# Nanobody substitutions against a TfoX/Sxy family protein

The target is a TfoX/Sxy family protein from a Chloroflexota bacterium.

Target sequence: MDRPSVSEAARRAYDTIADRLVADGAARGQMMGMPTLYIGGKAFVGLFGDAMVFKLDGDAHTDALGLPGAALFDPSGRGRPMKAWVQVPLQAASGWPQLADEALLTARTSPASRSSRATR

Starting nanobody, numbered sequentially along the chain: QVQLQESGGGLVQAGGSLRLSCAASGSISEGDFVTWYRQAPGKQREWVATMYSVDITDYASSVEGRFTLSRDNAKNTVYLQMNSLKPEDTAVYYCNLLTEDALYWGQGTQVTVSS

The predicted pose of the binder on its target:
């Protein structure tokens, strides 16, 4: 089963966000065949069909799940959700830029996983 | 740190079969996803298939019905069985392991399908 089709609108919105975050140190790549953004080797944002997916924790995770049509990201669609990832459909795309910023912050602010960069 | 080694590529006539292997230097955990990609000369890297678990797999429509993923847990190896090969399947094939923390790539194995 192919990856879901991506509309022009979803692709443009994703690419606008991706360009901004790449300018801030992120890198483009793929995860399971979907366009994905990485920071320090950690995936934090992706494009899946007409939705974006965001790796989040704490209140950001809870708040994202409350958006219209949002759900835990289940890439197979068969009961294997990635619990840290929230899928937010195009109908809530006005929130995508802020969610991408929150996902980037989450990826950067994990003190236990950043011992090699703990010195400031 | 996980290292991945692909093998099993080669030259085969159209209609033939090959089995690719992706061997991991450590255990592949139940929550890890294994993905095969391929890249033909002058083209972008193309998703081929993903194993989410021993029981849950997805394939690109171009290979569905011809390619099959399987796993040998004793050898920490995922296989891609490729049947009914076509010249369009010619590419370097890469395996990729997505763990909770990181993404690991193999170095690739060449598959060439002649007419």
């Amino acid at each position: 089963m192919d990856r879901p089709s991506v509309s022009e609108a979803a692709r443009r919105a994703y690419d606008t966000i991706a360009d901004r975050l790449v300018a801030d140190g992120a890198a483009r790549g793929q995860m399971m065949g979907m366009p994905t953004l990485y920071i320090g080797g950690k995936a934090f944002v992706g494009l899946f069909g007409d939705a974006m997916v965001f790796k989040l924790d704490g209140d950001a995770h809870t708040d994202a799940l409350g958006l219209p049509g949002a759900a835990l990201f289940d890439p197979s669609g068969r009961g294997r959700p990635m619990k840290a990832w929230v899928q937010v459909p195009l109908q809530a795309a006005s929130g995508w830029p802020q969610l991408a910023d929150e996902a980037l912050l989450t990826a950067r602010t994990s003190p236990a996983s950043r011992s090699s960069r703990a010195t400031r | 740190q996980v290292q991945l080694q692909e093998s099993g590529g080669g030259l085969v006539q159209a209609g033939g079969s090959l089995r690719l292997s992706c061997a991991a230097s450590g255990s592949i955990s139940e929550g890890d996803f294994v993905t095969w990609y391929r890249q033909a000369p002058g083209k972008q890297r193309e998703w081929v298939a993903t194993m989410y678990s021993v029981d849950i797999t997805d394939y690109a429509s171009s290979v569905e019905g011809r390619f099959t993923l399987s796993r040998d847990n004793a050898k920490n190896t995922v296989y891609l069985q490729m049947n009914s090969l076509k010249p369009e399947d010619t590419a370097v094939y890469y395996c990729n392991l997505l763990t909770e923390d990181a993404l690991y790539w193999g170095q690739g194995t060449q598959v060439t399908v002649s007419s």

All structures and binding effects here are computed predictions, not measurements.

## 1. E30D and D55R

How do E30D and D55R affect binding?

Prediction: Positive, and this variant becomes the parent sequence. In CDR1, Glu30's salt bridge with target Arg80 gives way to a hydrogen bond from Asp30's backbone. Position 55 in CDR2 has no stable contact with either charge, so the contacts leave the gain unexplained.

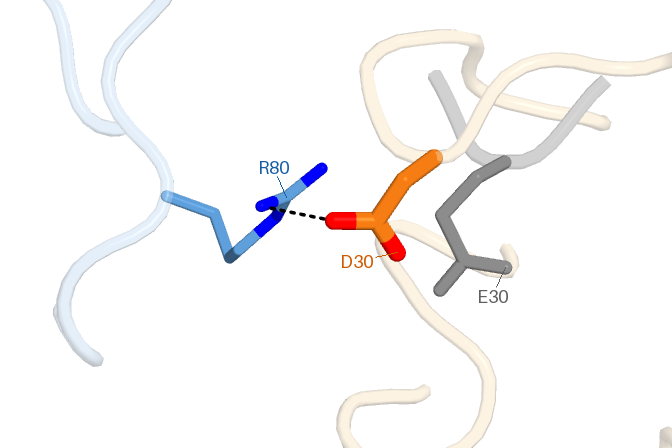
E30D, with the old side chain gray, the new one orange and target Arg80 blue. Throughout, dashed lines are the polar contacts of just the one model drawn; the text follows the consensus of the predictions, so the two can differ.

## 2. V54E

Does V54E send binding up, down or flat?

Prediction: Flat, so the parent sequence stays. Neither valine nor glutamate at this CDR2 position steadily touches the target.

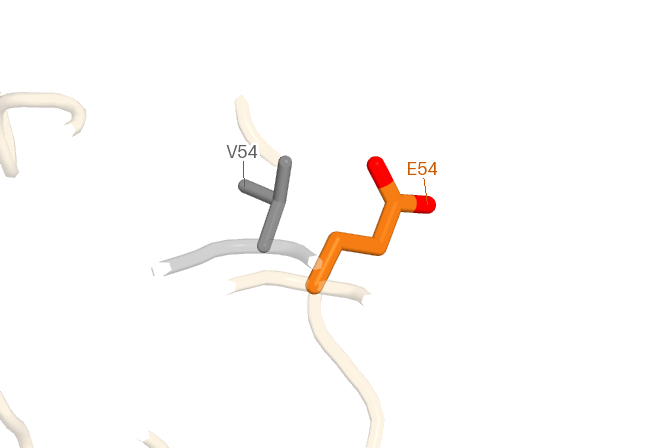
V54E, with no target residue close enough to draw.

## 3. G31D and V54E

What is expected of G31D with V54E, relative to the parent sequence?

Prediction: Likely comparable binding, and neither is retained. Gly31 in CDR1 only grazes target Arg80, whereas Asp31 forms a salt bridge with it. Glu54 makes no lasting contact, and framework Trp47 loses its packing against target Met1, which may offset the new bridge.

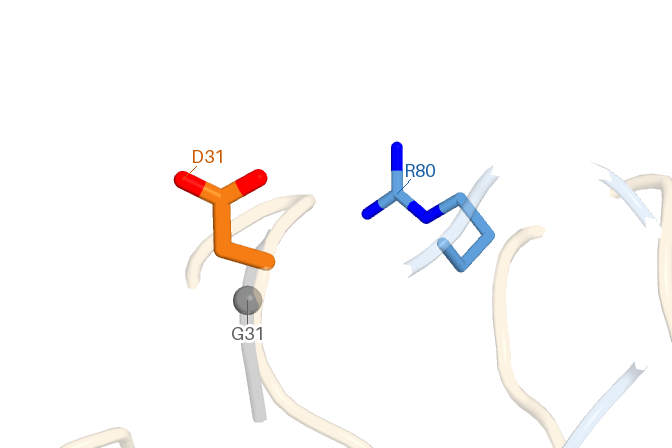
G31D beside target Arg80.

## 4. Y52F and V54E

Do Y52F and V54E hurt binding?

Prediction: Yes, and both are dropped. In CDR2, Phe52 still rests against target Pro75 and Ser76 but lacks the hydroxyl for Tyr52's hydrogen bond to target Arg3. Binder Phe33 gains contact with target Arg80, while binder Asp58 loses its salt bridge to Arg78 and Trp47 its packing on Asp2. V54E alone is neutral here, which points to Y52F as the cost in this setting.

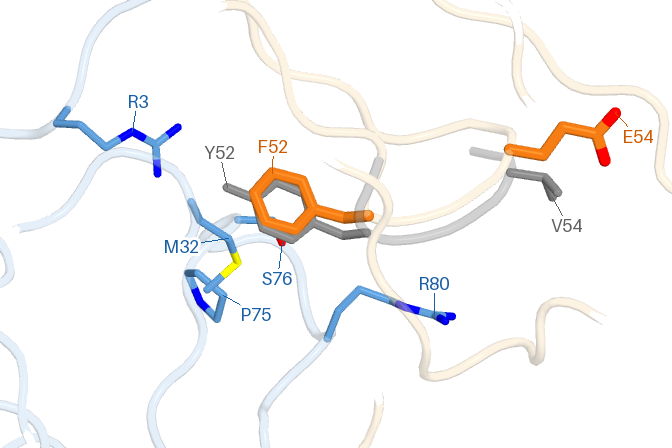
Y52F and V54E with target Arg3, Pro75 and Ser76.

## 5. Y52F and L103E

What is the call on Y52F with L103E: keep, cut or indifferent?

Prediction: Keep; binding improves, and both join the parent sequence. In CDR3, Leu103's packing against target Tyr38 becomes a hydrogen bond from Glu103. Phe52 gives up target Arg3 but adds Met32 to Pro75 and Ser76. The binder shifts, losing framework contacts with target Met1, Asp2 and Gly33. Glu103 may favor a placement that suits phenylalanine, though it is not tested alone.

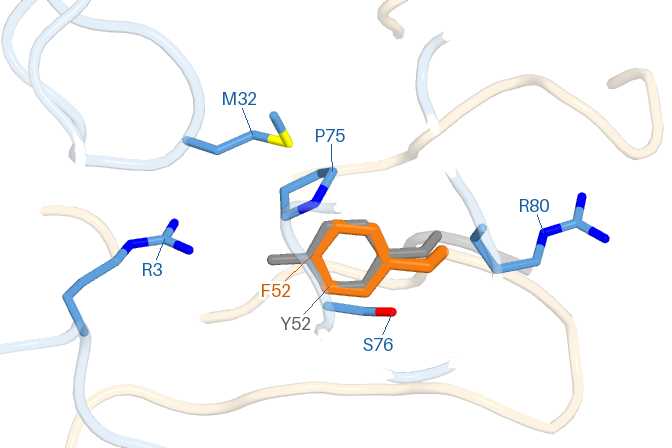
Y52F with target Arg3, Met32, Pro75 and Ser76.

## 6. T50E and T57Y

What is the effect of T50E and T57Y on binding?

Prediction: Negative, so both CDR2 threonines stay. Glu50 trades packing on target Met32 for salt bridges with Arg78 and Arg80, and Tyr57 loses a backbone hydrogen bond to Arg78. The binder moves, and its Phe33 leaves target Met32, Pro75 and Met82 for Arg80. The added charge pairs seem not to repay the lost hydrophobic packing.

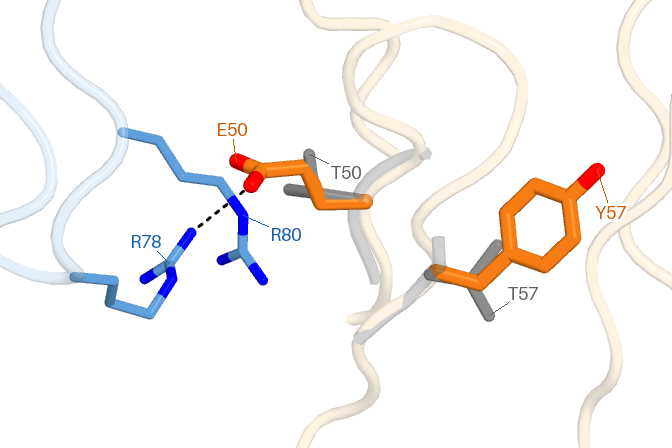
T50E and T57Y near target Arg78 and Arg80, with the old binder laid onto the new pose.

## 7. T35A

Up, down or flat: where does T35A take binding?

Prediction: Down, so Thr35 stays. This CDR1 threonine brushes target Met32, while alanine makes no consistent contact. Such a light touch hardly explains the loss; threonine may also support neighboring binder side chains.

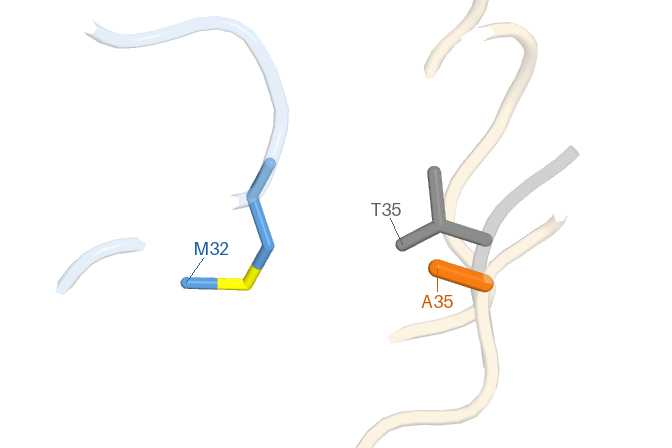
T35A beside target Met32.

## 8. S53V and L98P

How should binding with S53V and L98P compare with the parent sequence?

Prediction: Likely severely impaired, and the pair is discarded. Ser53 in CDR2 lies against target Arg80, and Leu98 in CDR3 against Met31 and Met32, but the variant cannot be placed reliably. Proline could distort the CDR3 backbone, although valine may share the blame.

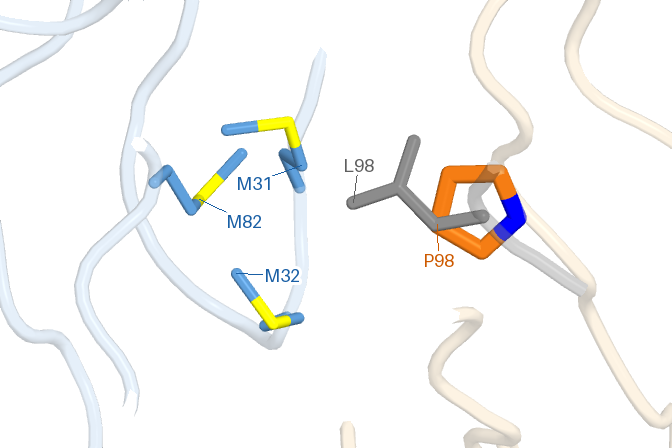
L98P laid onto the earlier pose, with target Met31, Met32 and Met82.

## 9. L98M

Does L98M hurt binding?

Prediction: Yes, so Leu98 remains. Methionine keeps contact with target Met31 but exchanges Met32 for Met82. The binder shifts, and framework Tyr37 and Arg45 both lose target Gln30. Branched leucine probably fits this hydrophobic patch better than a longer, more flexible chain.

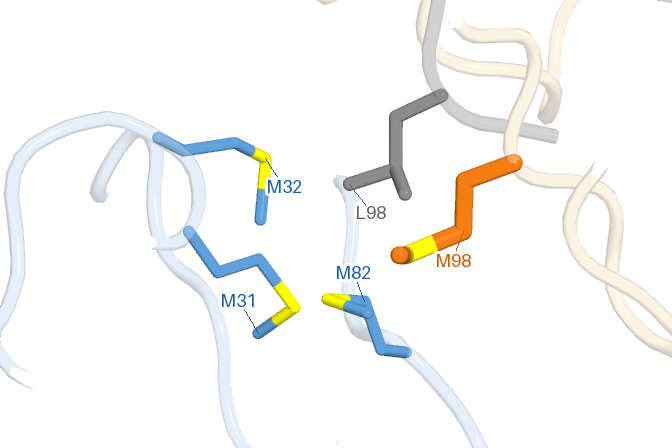
L98M among target Met31, Met32 and Met82.

## 10. G31L and F52L

Keep, cut or indifferent: what about G31L with F52L?

Prediction: Cut; binding worsens sharply. Leu31 packs against target Arg80, which glycine only skims. In the altered pose, however, Leu52 touches target Met1 instead of Phe52's partners Met32, Pro75 and Ser76. That surface may need a broad aromatic ring, though the two effects are not separated.

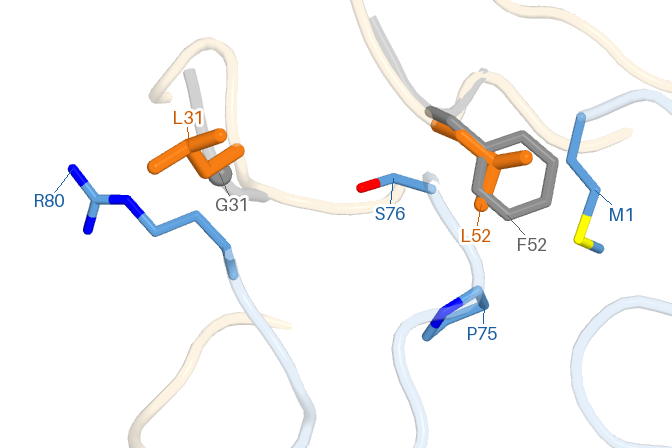
F52L and G31L with target Met1, Pro75, Ser76 and Arg80, the old binder laid onto the new pose.

## 11. V54E

What does V54E do to binding in the current parent sequence?

Prediction: Positive, and it is carried forward. Position 54 still has no stable target contact, but binder Phe33 gains packing against target Arg80. Since the same substitution is neutral in variant 2, its benefit appears indirect and dependent on the surrounding sequence.

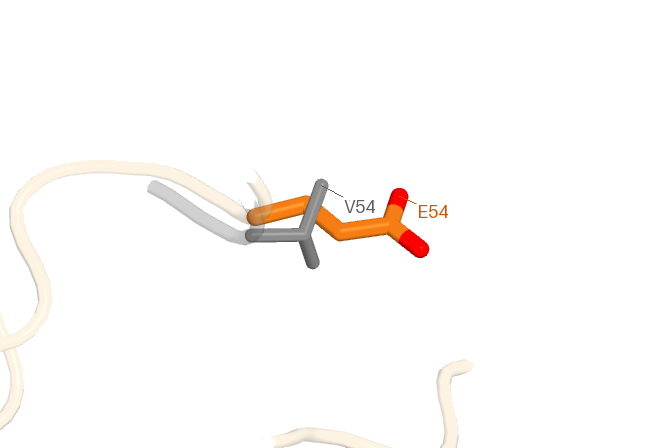
V54E, with no target residue near enough to show.

## 12. I56Q and E103I

Is binding up, down or flat with I56Q and E103I?

Prediction: Far down, and neither is kept. Ile56 in CDR2 lies along target Arg78 and Arg80, and Glu103 hydrogen-bonds to target Tyr38. No dependable complex emerges for the variant. Making the first site polar or removing the second site's carboxylate could each contribute.

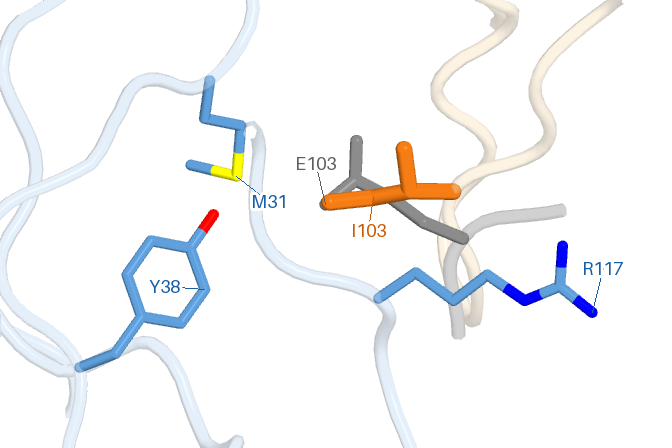
E103I with target Met31, Tyr38 and Arg117.

## 13. F33D

What binding outcome is expected for F33D against the parent sequence?

Prediction: Likely greatly impaired, so Phe33 stays. This CDR1 ring contacts target Met32, Pro75, Arg80 and Met82, and with aspartate the binder finds no convincing position. A small, charged group presumably cannot fill this largely hydrophobic site and is costly to bury, even near an arginine.

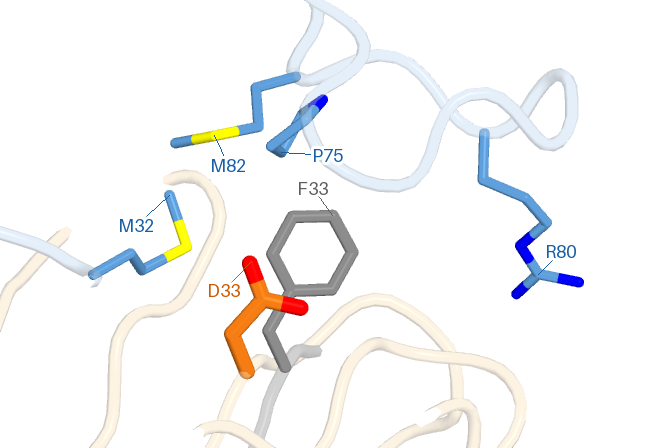
F33D among target Met32, Pro75, Arg80 and Met82.

## 14. T50L and F52M

Do T50L and F52M hurt binding?

Prediction: Yes, badly, and the parent sequence stands. Thr50 touches target Met32, while Phe52 packs against Met32, Pro75, Ser76 and Arg80 and hydrogen-bonds to Arg80 through its backbone. The variant's placement is uncertain. Both replacements are hydrophobic, suggesting that shape matters too: leucine may crowd the site, or methionine may poorly replace the ring.

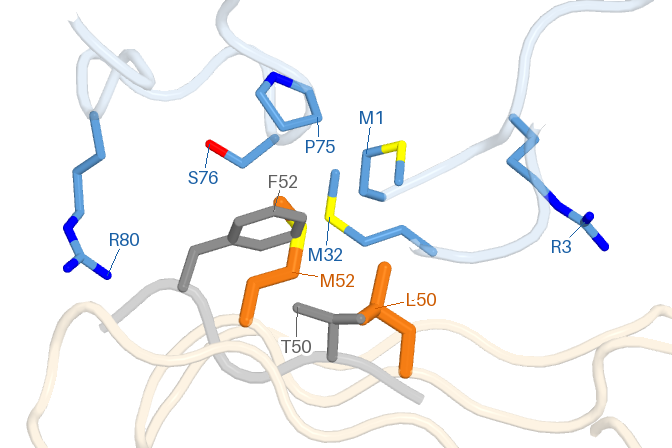
F52M and T50L with target Met32, Pro75, Ser76 and Arg80.

## 15. I56T and D58N

What is the verdict on I56T with D58N: keep, cut or indifferent?

Prediction: Cut; binding falls steeply, with no trustworthy bound arrangement. Threonine offers less nonpolar surface than Ile56 for target Arg78 and Arg80. Asp58, also in CDR2, has no steady contact in this parent sequence, though its charge could still matter. This variant and variant 12 both replace Ile56 with a polar residue, implicating that position without isolating it.

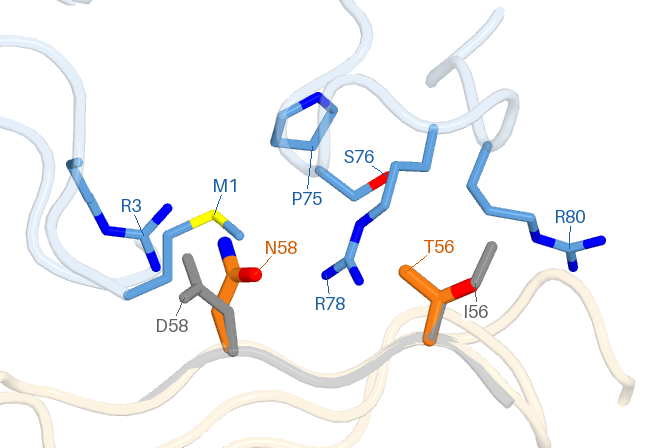
I56T and D58N laid onto the earlier pose, with target residues including Arg3, Arg78 and Arg80.

## 16. G31D and T57I

How does binding respond to G31D with T57I?

Prediction: Positive, and both enter the parent sequence. Asp31 turns a glancing contact with target Arg80 into a salt bridge. Ile57 loses threonine's backbone hydrogen bond and only grazes target Arg78, but binder Asp58 gains a salt bridge to that arginine. Pairing both arginines plausibly helps, although G31D brings no net gain in variant 3 and cannot take sole credit.

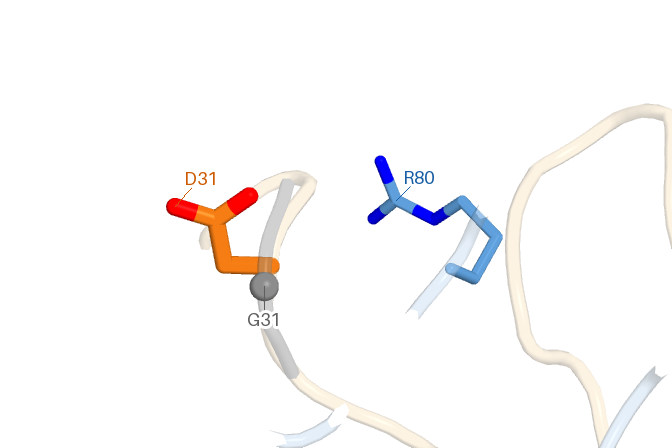
G31D next to target Arg80.

## 17. D30E and D31G

Do D30E and D31G leave binding up, down or flat?

Prediction: Down, so both aspartates stay. Glu30 keeps the backbone hydrogen bond to target Arg80 and adds a salt bridge, while Gly31 loses its predecessor's bridge. The charge pair may be better placed at position 31.

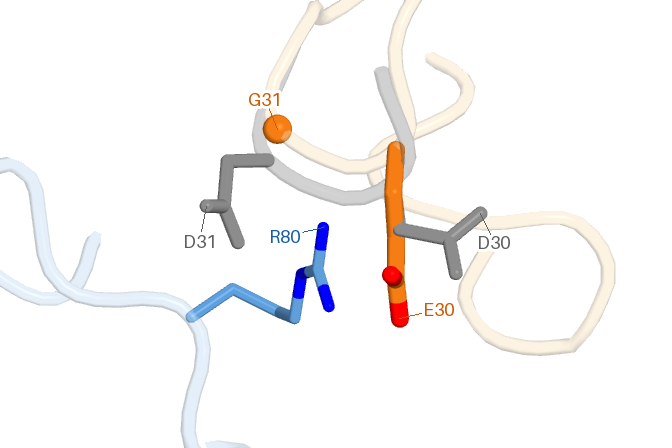
D30E and D31G beside target Arg80.

## What does this target want from a binder?

Variant 16 is the best design, with a confidently modelled interface and far better predicted binding than the start. It carries E30D, G31D, Y52F, V54E, D55R, T57I and L103E.

Final sequence: QVQLQESGGGLVQAGGSLRLSCAASGSISDDDFVTWYRQAPGKQREWVATMFSERIIDYASSVEGRFTLSRDNAKNTVYLQMNSLKPEDTAVYYCNLLTEDAEYWGQGTQVTVSS

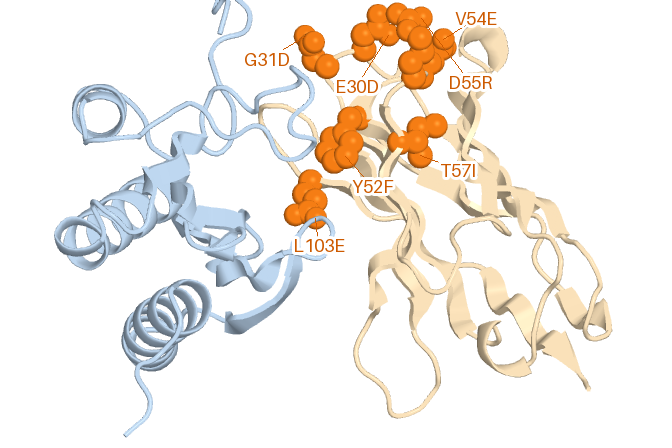
The final complex, with the target pale blue, the binder pale orange and side chains that differ from the start as orange spheres.

The predictions favor a closely fitted hydrophobic center over target Met31, Met32, Pro75 and Met82: aromatic rings at binder positions 33 and 52, leucine at 98, and threonines at 35 and 50. Around it, they favor Asp31 and Asp58 paired with target Arg80 and Arg78, nonpolar Ile56 along both arginines, and Glu103 hydrogen-bonded to target Tyr38. Framework Tyr37, Arg45 and Trp47 complete the interface around target Gln30, Met32 and Gly33.

They disfavor aspartate at 33, alanine at 35 and methionine at 98. Paired substitutions also caution against proline at 98, charge or extra bulk at 50, nonaromatic residues at 52 and polar ones at 56. A substitution that is neutral in one sequence, such as V54E, can merit another try once the interface changes.